An aspartate at the end of a β-strand was the most distinctive feature of this site, a negative charge beside a largely hydrophobic patch between strand and helix. It belonged to an ACT domain-containing protein from an Oscillospiraceae bacterium, and the design set against it was a 75-residue minibinder.

Target sequence: MILKQIAIFIENELGRLVEITDFLGENGVNLHALSITDTTDYGILRIVVDDPESVAKLLKKNGFTVSLTDVVVARIEDRPGGLSAVLRVLADAKIAVEYVYPFLSHYEEGAFVVVRTTNAEATKALLETKGFSGFQGAK

Starting binder: SFIRRAFAFAAAVRQIIREEFPDATITINIFRDAKGNEYAMVTLERPGRPPGRPFLPLDRLSEEDREELLRVFRQ

Computed backbone of the complex, before any changes:
């Protein structure tokens, strides 16, 4: 499954994370995936949520720098090596993986990951062919 | 709520790590196992060192958790 991820860019300030937390909670945002990368210069918060376009617009309106990015949600085996199997399939197909992080399903059993590559459609098609069917989720 | 727990954990970990490793890159990924238990994988990247990747429960950080986190990264 291809979903829109929101990336929120935070300039070197931990208090901005608290602001985002309160903002998301106050607006009832349902969070399916979370990855936080922090460097000395800036931080990137990556989230997958319900209704990502509306949430992104609301974040922009409130002064946050955000972008929307296509990502693939893949089912993995819930055991050691499950993630490695997915990454090997992509490497063998010469699809560069920019990052991966867990997808927290509330609606179905299984272990899932968010995978970012520059070609989400090709990634989705390949992973489906190899038996890493995507998250189906609630509609 | 999960959102508040995840961000509170991230803020606490960042504070602990940044105090001792001011120039490191810190990545925090939140995991859920098959039983629904929530964990964080904390990755610290420093020049010339392999990344450390401890897994911690998504609870408040105990004194033991803080010491384990620092022990892994000081190696």

All structures and outcomes here were model predictions, so experiments might tell a different story.

The binder's first strand paired with the target's L34–D38 strand through backbone hydrogen bonds. Its first helix covered the hydrophobic patch and offered R14 and R18 to that aspartate, D38. Each mutant was made from, and compared with, the best design so far, called the template. Mutations always refer to the binder.

The first mutant was T25→Y, at a first-strand threonine that only brushed target T37, D38 and T39. Predicted binding was weaker. The model could not place the binder reliably, so there were no new contacts to read, but a large ring may have been hard to fit beside the paired strands.

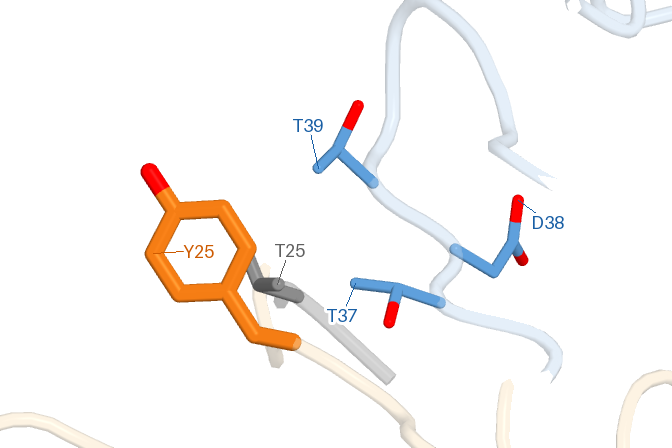
T25→Y beside target T37, D38 and T39, with the old side chain in gray, the new one in orange and target residues in blue. Here and below, any dashes link polar atoms that lie close in one sampled model; the description keeps to bonds found in a majority of the models.

R14→H/P22→Y/D23→I changed the helix arginine that formed a salt bridge with target D38, and two loop residues, P22 grazing target T40 and D23 resting against it. The mutant ranked worse and had no dependable binding arrangement. Histidine is a poor substitute in a salt bridge, but the two hydrophobic loop replacements could equally have been responsible.

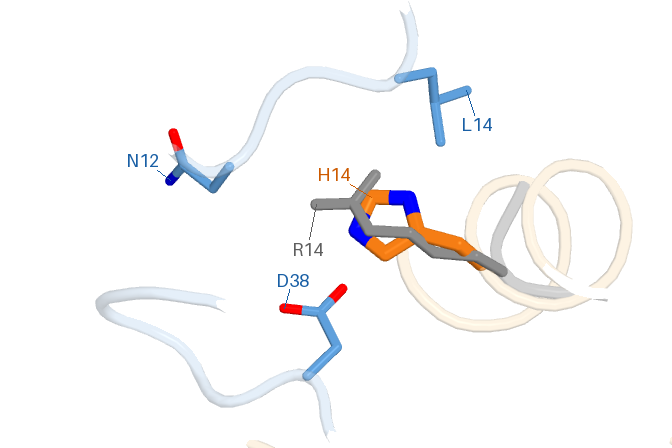
R14→H with target N12, L14 and D38.

D23→Q altered only the loop aspartate lying against target T40. Predicted affinity was essentially unchanged, and the template stayed. Glutamine kept the contact, suggesting that it did not need a negative charge.

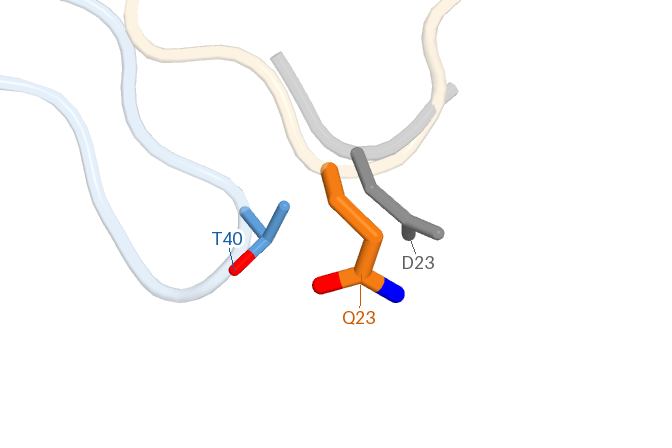
D23→Q next to target T40.

T25→Y/T27→Q/F31→I ran along the first strand, where T25 skimmed target T37–T39, T27 hydrogen-bonded to target T37, and F31 leaned on target P102. It was inferior by the score, and its placement was uncertain. The tyrosine had already been unfavorable alone, so little could be learned about the other two.

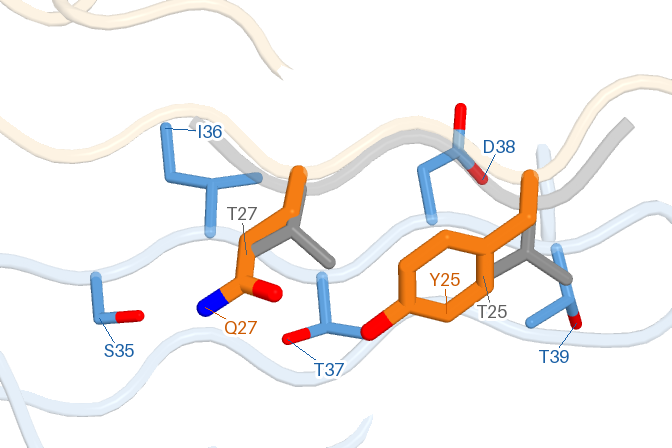
T25→Y and T27→Q opposite target S35 to T39.

In P22→K, lysine replaced the loop proline at the fringe of target T40. The design ranked about the same and was not kept. Lysine touched T40 just as lightly, as one might expect of a peripheral position.

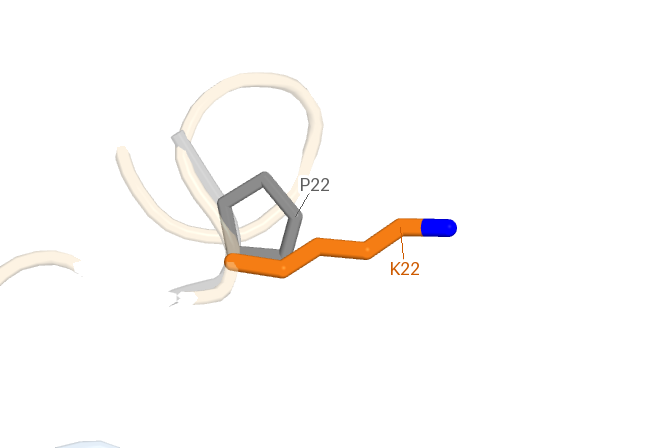
P22→K, with no target residue near enough to be drawn.

F7→K changed the helix phenylalanine nestled among target L17, I20, T21, L24, I36 and L45. This mutant was predicted to bind worse. No convincing complex emerged, probably because burying a charge among those side chains costs hydration and offers no counter-charge.

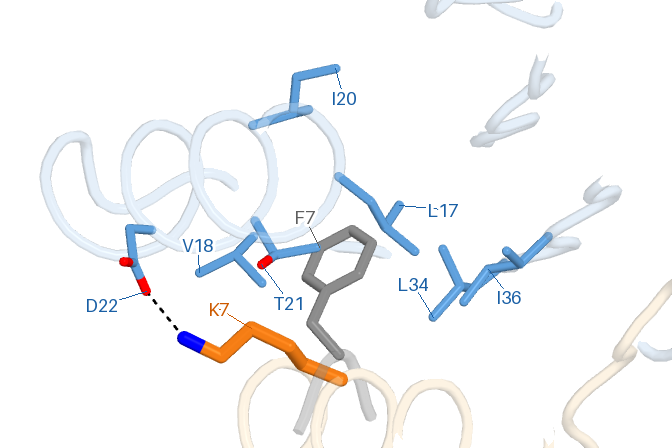
F7→K among target residues including L17, I20, T21 and I36.

F2→E/F7→N/D23→A replaced the same ring, the helix phenylalanine against target L31 and L104, and the loop contact with target T40. Predicted affinity was lower, again without a trustworthy arrangement. Putting polar groups on two hydrophobic surfaces was the likeliest cause, though no mutation was isolated.

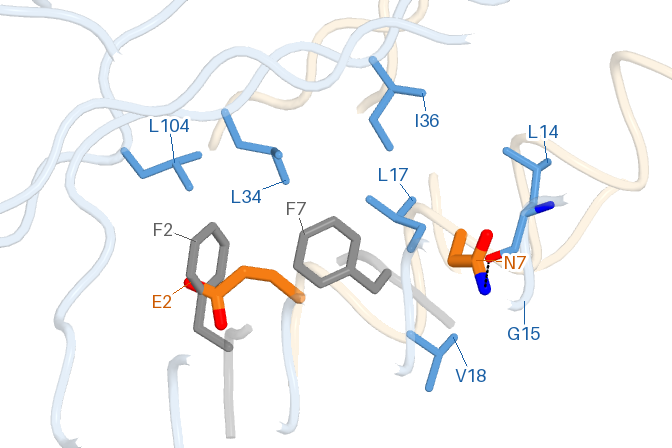
F7→N and F2→E with target residues including L17, L34, I36 and L104.

Next came I3→L/F7→A/F31→G. In the helix, I3 touched target T21, L24 and L31 while F7 filled the hydrophobic patch; on the strand, F31 met target P102. Predicted binding was much stronger, and this became the template. L3 kept the isoleucine's partners, A7 reached only target L17 and T21, and G31 lay lightly by target P102 and L104. Binder R4 also lost its contact with target T21. Reduced packing did not explain the gain. Removing bulk may have let the binder settle better, but no single mutation could be credited.

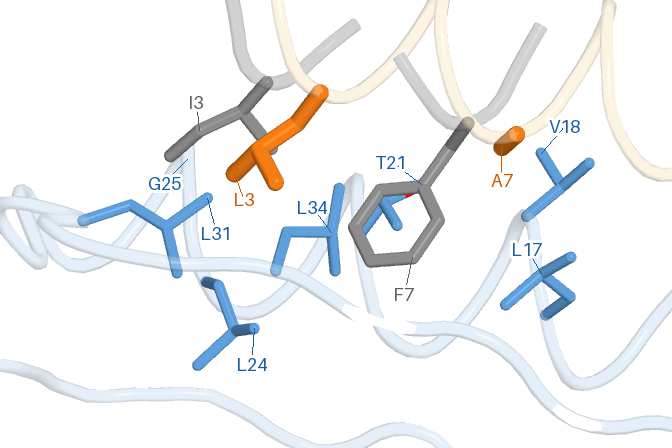
F7→A and I3→L facing target residues including L17, T21, L24 and L31.

I26→K/I28→V/R32→W addressed the first strand. The backbones of I26 and I28 bonded to target D38 and I36, respectively, and R32 lay against target L104 and hydrogen-bonded to its backbone. The mutant ranked far worse, with no reliable placement. Backbone bonds need no particular side chain, but the isoleucines may have held the strand in position, and tryptophan was unlikely to reproduce the arginine's bond.

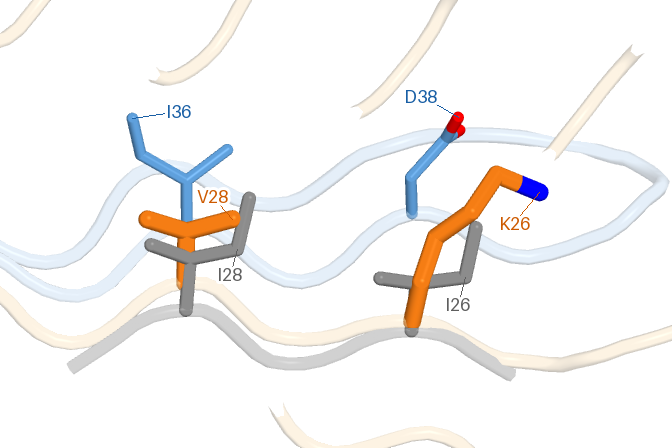
I26→K and I28→V across from target I36 and D38.

A7→F/R14→K/A34→S changed the alanine on target L17 and T21, the arginine on target L14 and D38, and a loop alanine just reaching target D78. It was level by the score, so the template stood. F7 added target I36 and L45, K14 kept the salt bridge but lost target L14, and S34 grazed target D78 and H106. Binder F2, I30 and R32 also gained contacts. The larger interface brought no predicted benefit, yet the ring's return suggested that alanine at position 7 was not the whole reason for the earlier gain.

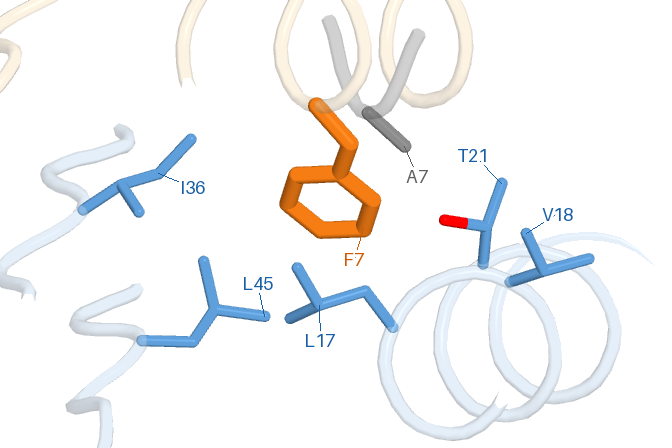
A7→F with target L17, V18, T21, I36 and L45.

F55→R lay on the binder's third strand, where the phenylalanine had no consistent contact with the target. Predicted affinity was higher, and the mutation was carried forward. Arginine made no consistent contact either, so the interface offered no explanation; an effect on the binder's own fold or surface was possible.

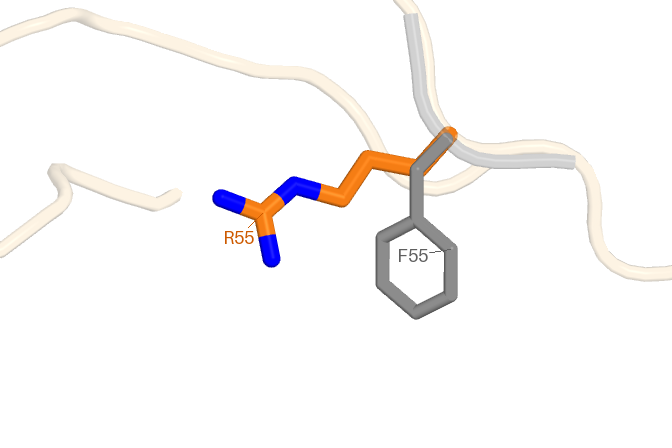
F55→R, with no target residue within drawing range.

A7→F/A11→P/A34→S replaced three alanines, which respectively met target L17 and T21, brushed target L14, and grazed target D78. The design was predicted to bind far worse. F7 extended to target L34, I36 and L45, P11 pressed on target L14 and L17, and S34 stayed marginal. Proline lacks the amide hydrogen a helix uses, so it may have distorted this one, although it was not the only change.

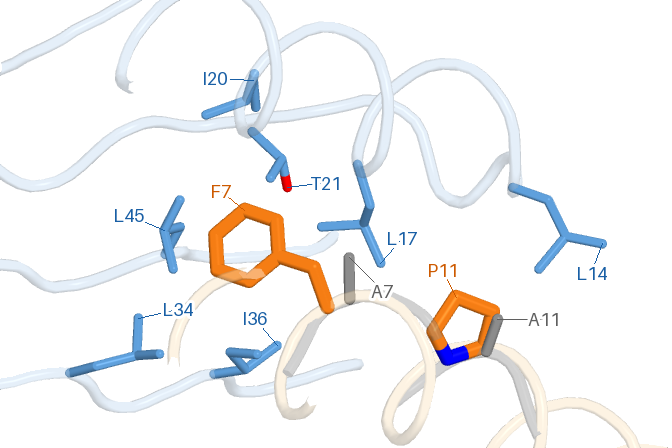
A7→F and A11→P with target residues including L14, L17, T21 and I36.

In A6→L/R14→D/D33→E, the original A6 lightly touched target L34 and I36, R14 paired with target D38, and D33 on the first strand had no regular partner. Predicted binding was much weaker. L6 sat more firmly on L34 and I36, and E33 just reached target H106. D14 still touched target L14 but put a negative charge near D38, and binder I30 lost its backbone bond to target L34. Repulsion was a plausible cause, as was the larger leucine prying at the paired strands.

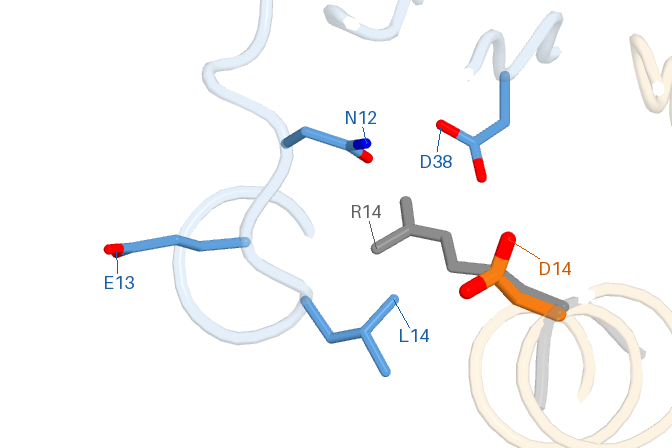
R14→D near target N12, E13, L14 and D38.

A11→P was then tested alone, at the helix alanine that brushed target L14. It ranked about the same and was not adopted. Proline made fuller contact with L14, so it was tolerable by itself. The earlier drop with A7→F and A34→S may therefore have come from the combination, perhaps a helix unable to accommodate both proline and ring.

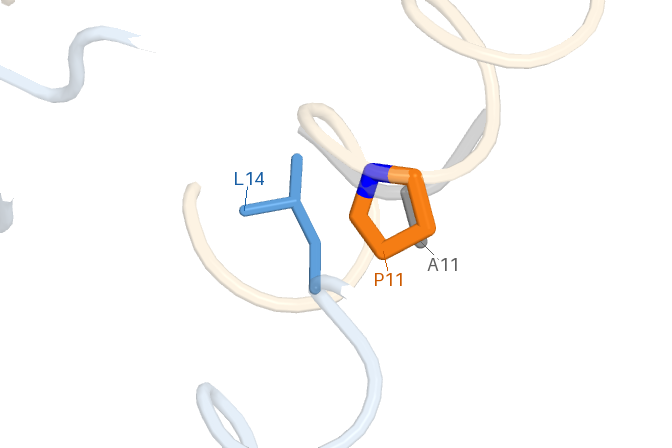
A11→P beside target L14.

I26→T/A34→Y/Y39→V changed the strand isoleucine whose backbone bonded to target D38, the loop alanine near target D78, and a second-strand tyrosine grazing target P102. It was far inferior by the score. T26 kept the backbone bond, while Y34 and V39 made no lasting contact. Binder R18 lost its bond to the target's D38 backbone and engaged N12; binder N29 lost its bond to the target's V100 backbone and leaned on P102. These shifts suggested altered seating, perhaps from poorer packing within the binder, without singling out a mutation.

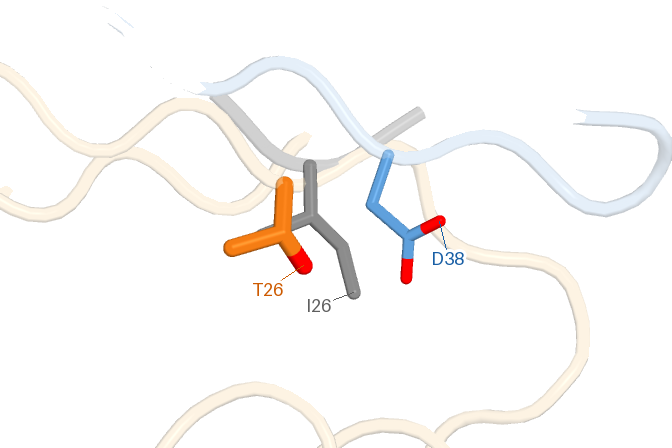
I26→T next to target D38.

F2→M/R14→I/R53→T replaced the phenylalanine on target L104, the arginine on target L14 and D38, and a loop arginine with no steady partner. The mutant was superior by the score and became the template. M2 touched target L31 as well as L104, binder L3 gained target L34, and T53 stayed out of contact. I14 lay against target L14 and D38, giving up the salt bridge while binder R18 kept its own. Better hydrophobic fit may have helped, though the mutations were not separated. A positive charge at position 14 was evidently dispensable here.

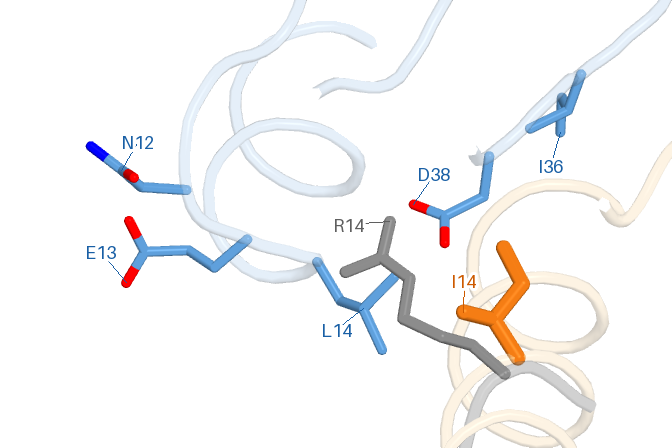
R14→I with target N12, E13, L14, I36 and D38.

That design was the best overall. It carried F2→M/I3→L/F7→A/R14→I/F31→G/R53→T/F55→R, ranked far better than the start, and had a confidently predicted interface.

Final binder: SMLRRAAAFAAAVIQIIREEFPDATITINIGRDAKGNEYAMVTLERPGRPPGTPRLPLDRLSEEDREELLRVFRQ

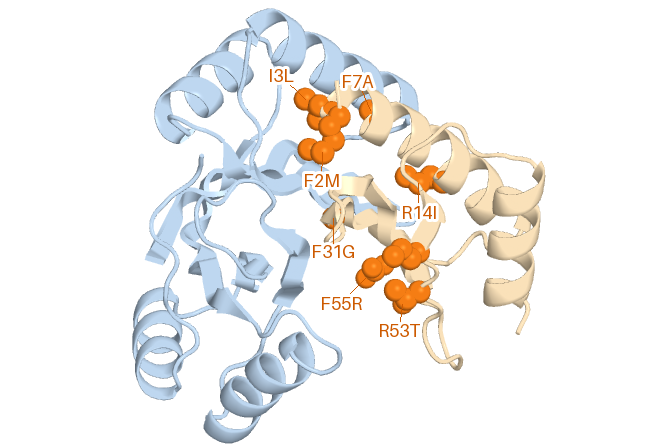
The final complex, with the target in pale blue, the binder in pale orange and the side chains that differ from the start as orange spheres.

On this target, the predictions favored a paired strand beside a mostly nonpolar helix face. On the strand, binder I26, I28 and I30 supplied backbone bonds to target D38, I36 and L34, and both mutants that made position 26 polar ranked far worse, albeit with other changes. Polar side chains completed that edge, with binder T27 bonding to target T37, N29 to target S35 and the V100 backbone, and R32 to the target's L104 backbone.

On the helix, the preferred design used flexible hydrophobic side chains at positions 2 and 3 against target L24, L31, L34 and L104, and alanines at 7, 10 and 11 against target L17, T21, I36 and L14. Position 14 accepted isoleucine, while binder R4 and R18 paired with target D22 and D38. The predictions argued against lysine at position 7 and tyrosine at 25 and, less directly, against polar groups on the hydrophobic patch, an acid facing target D38, and phenylalanine at 7 combined with proline at 11. Extra contacts alone were no guide to higher predicted affinity.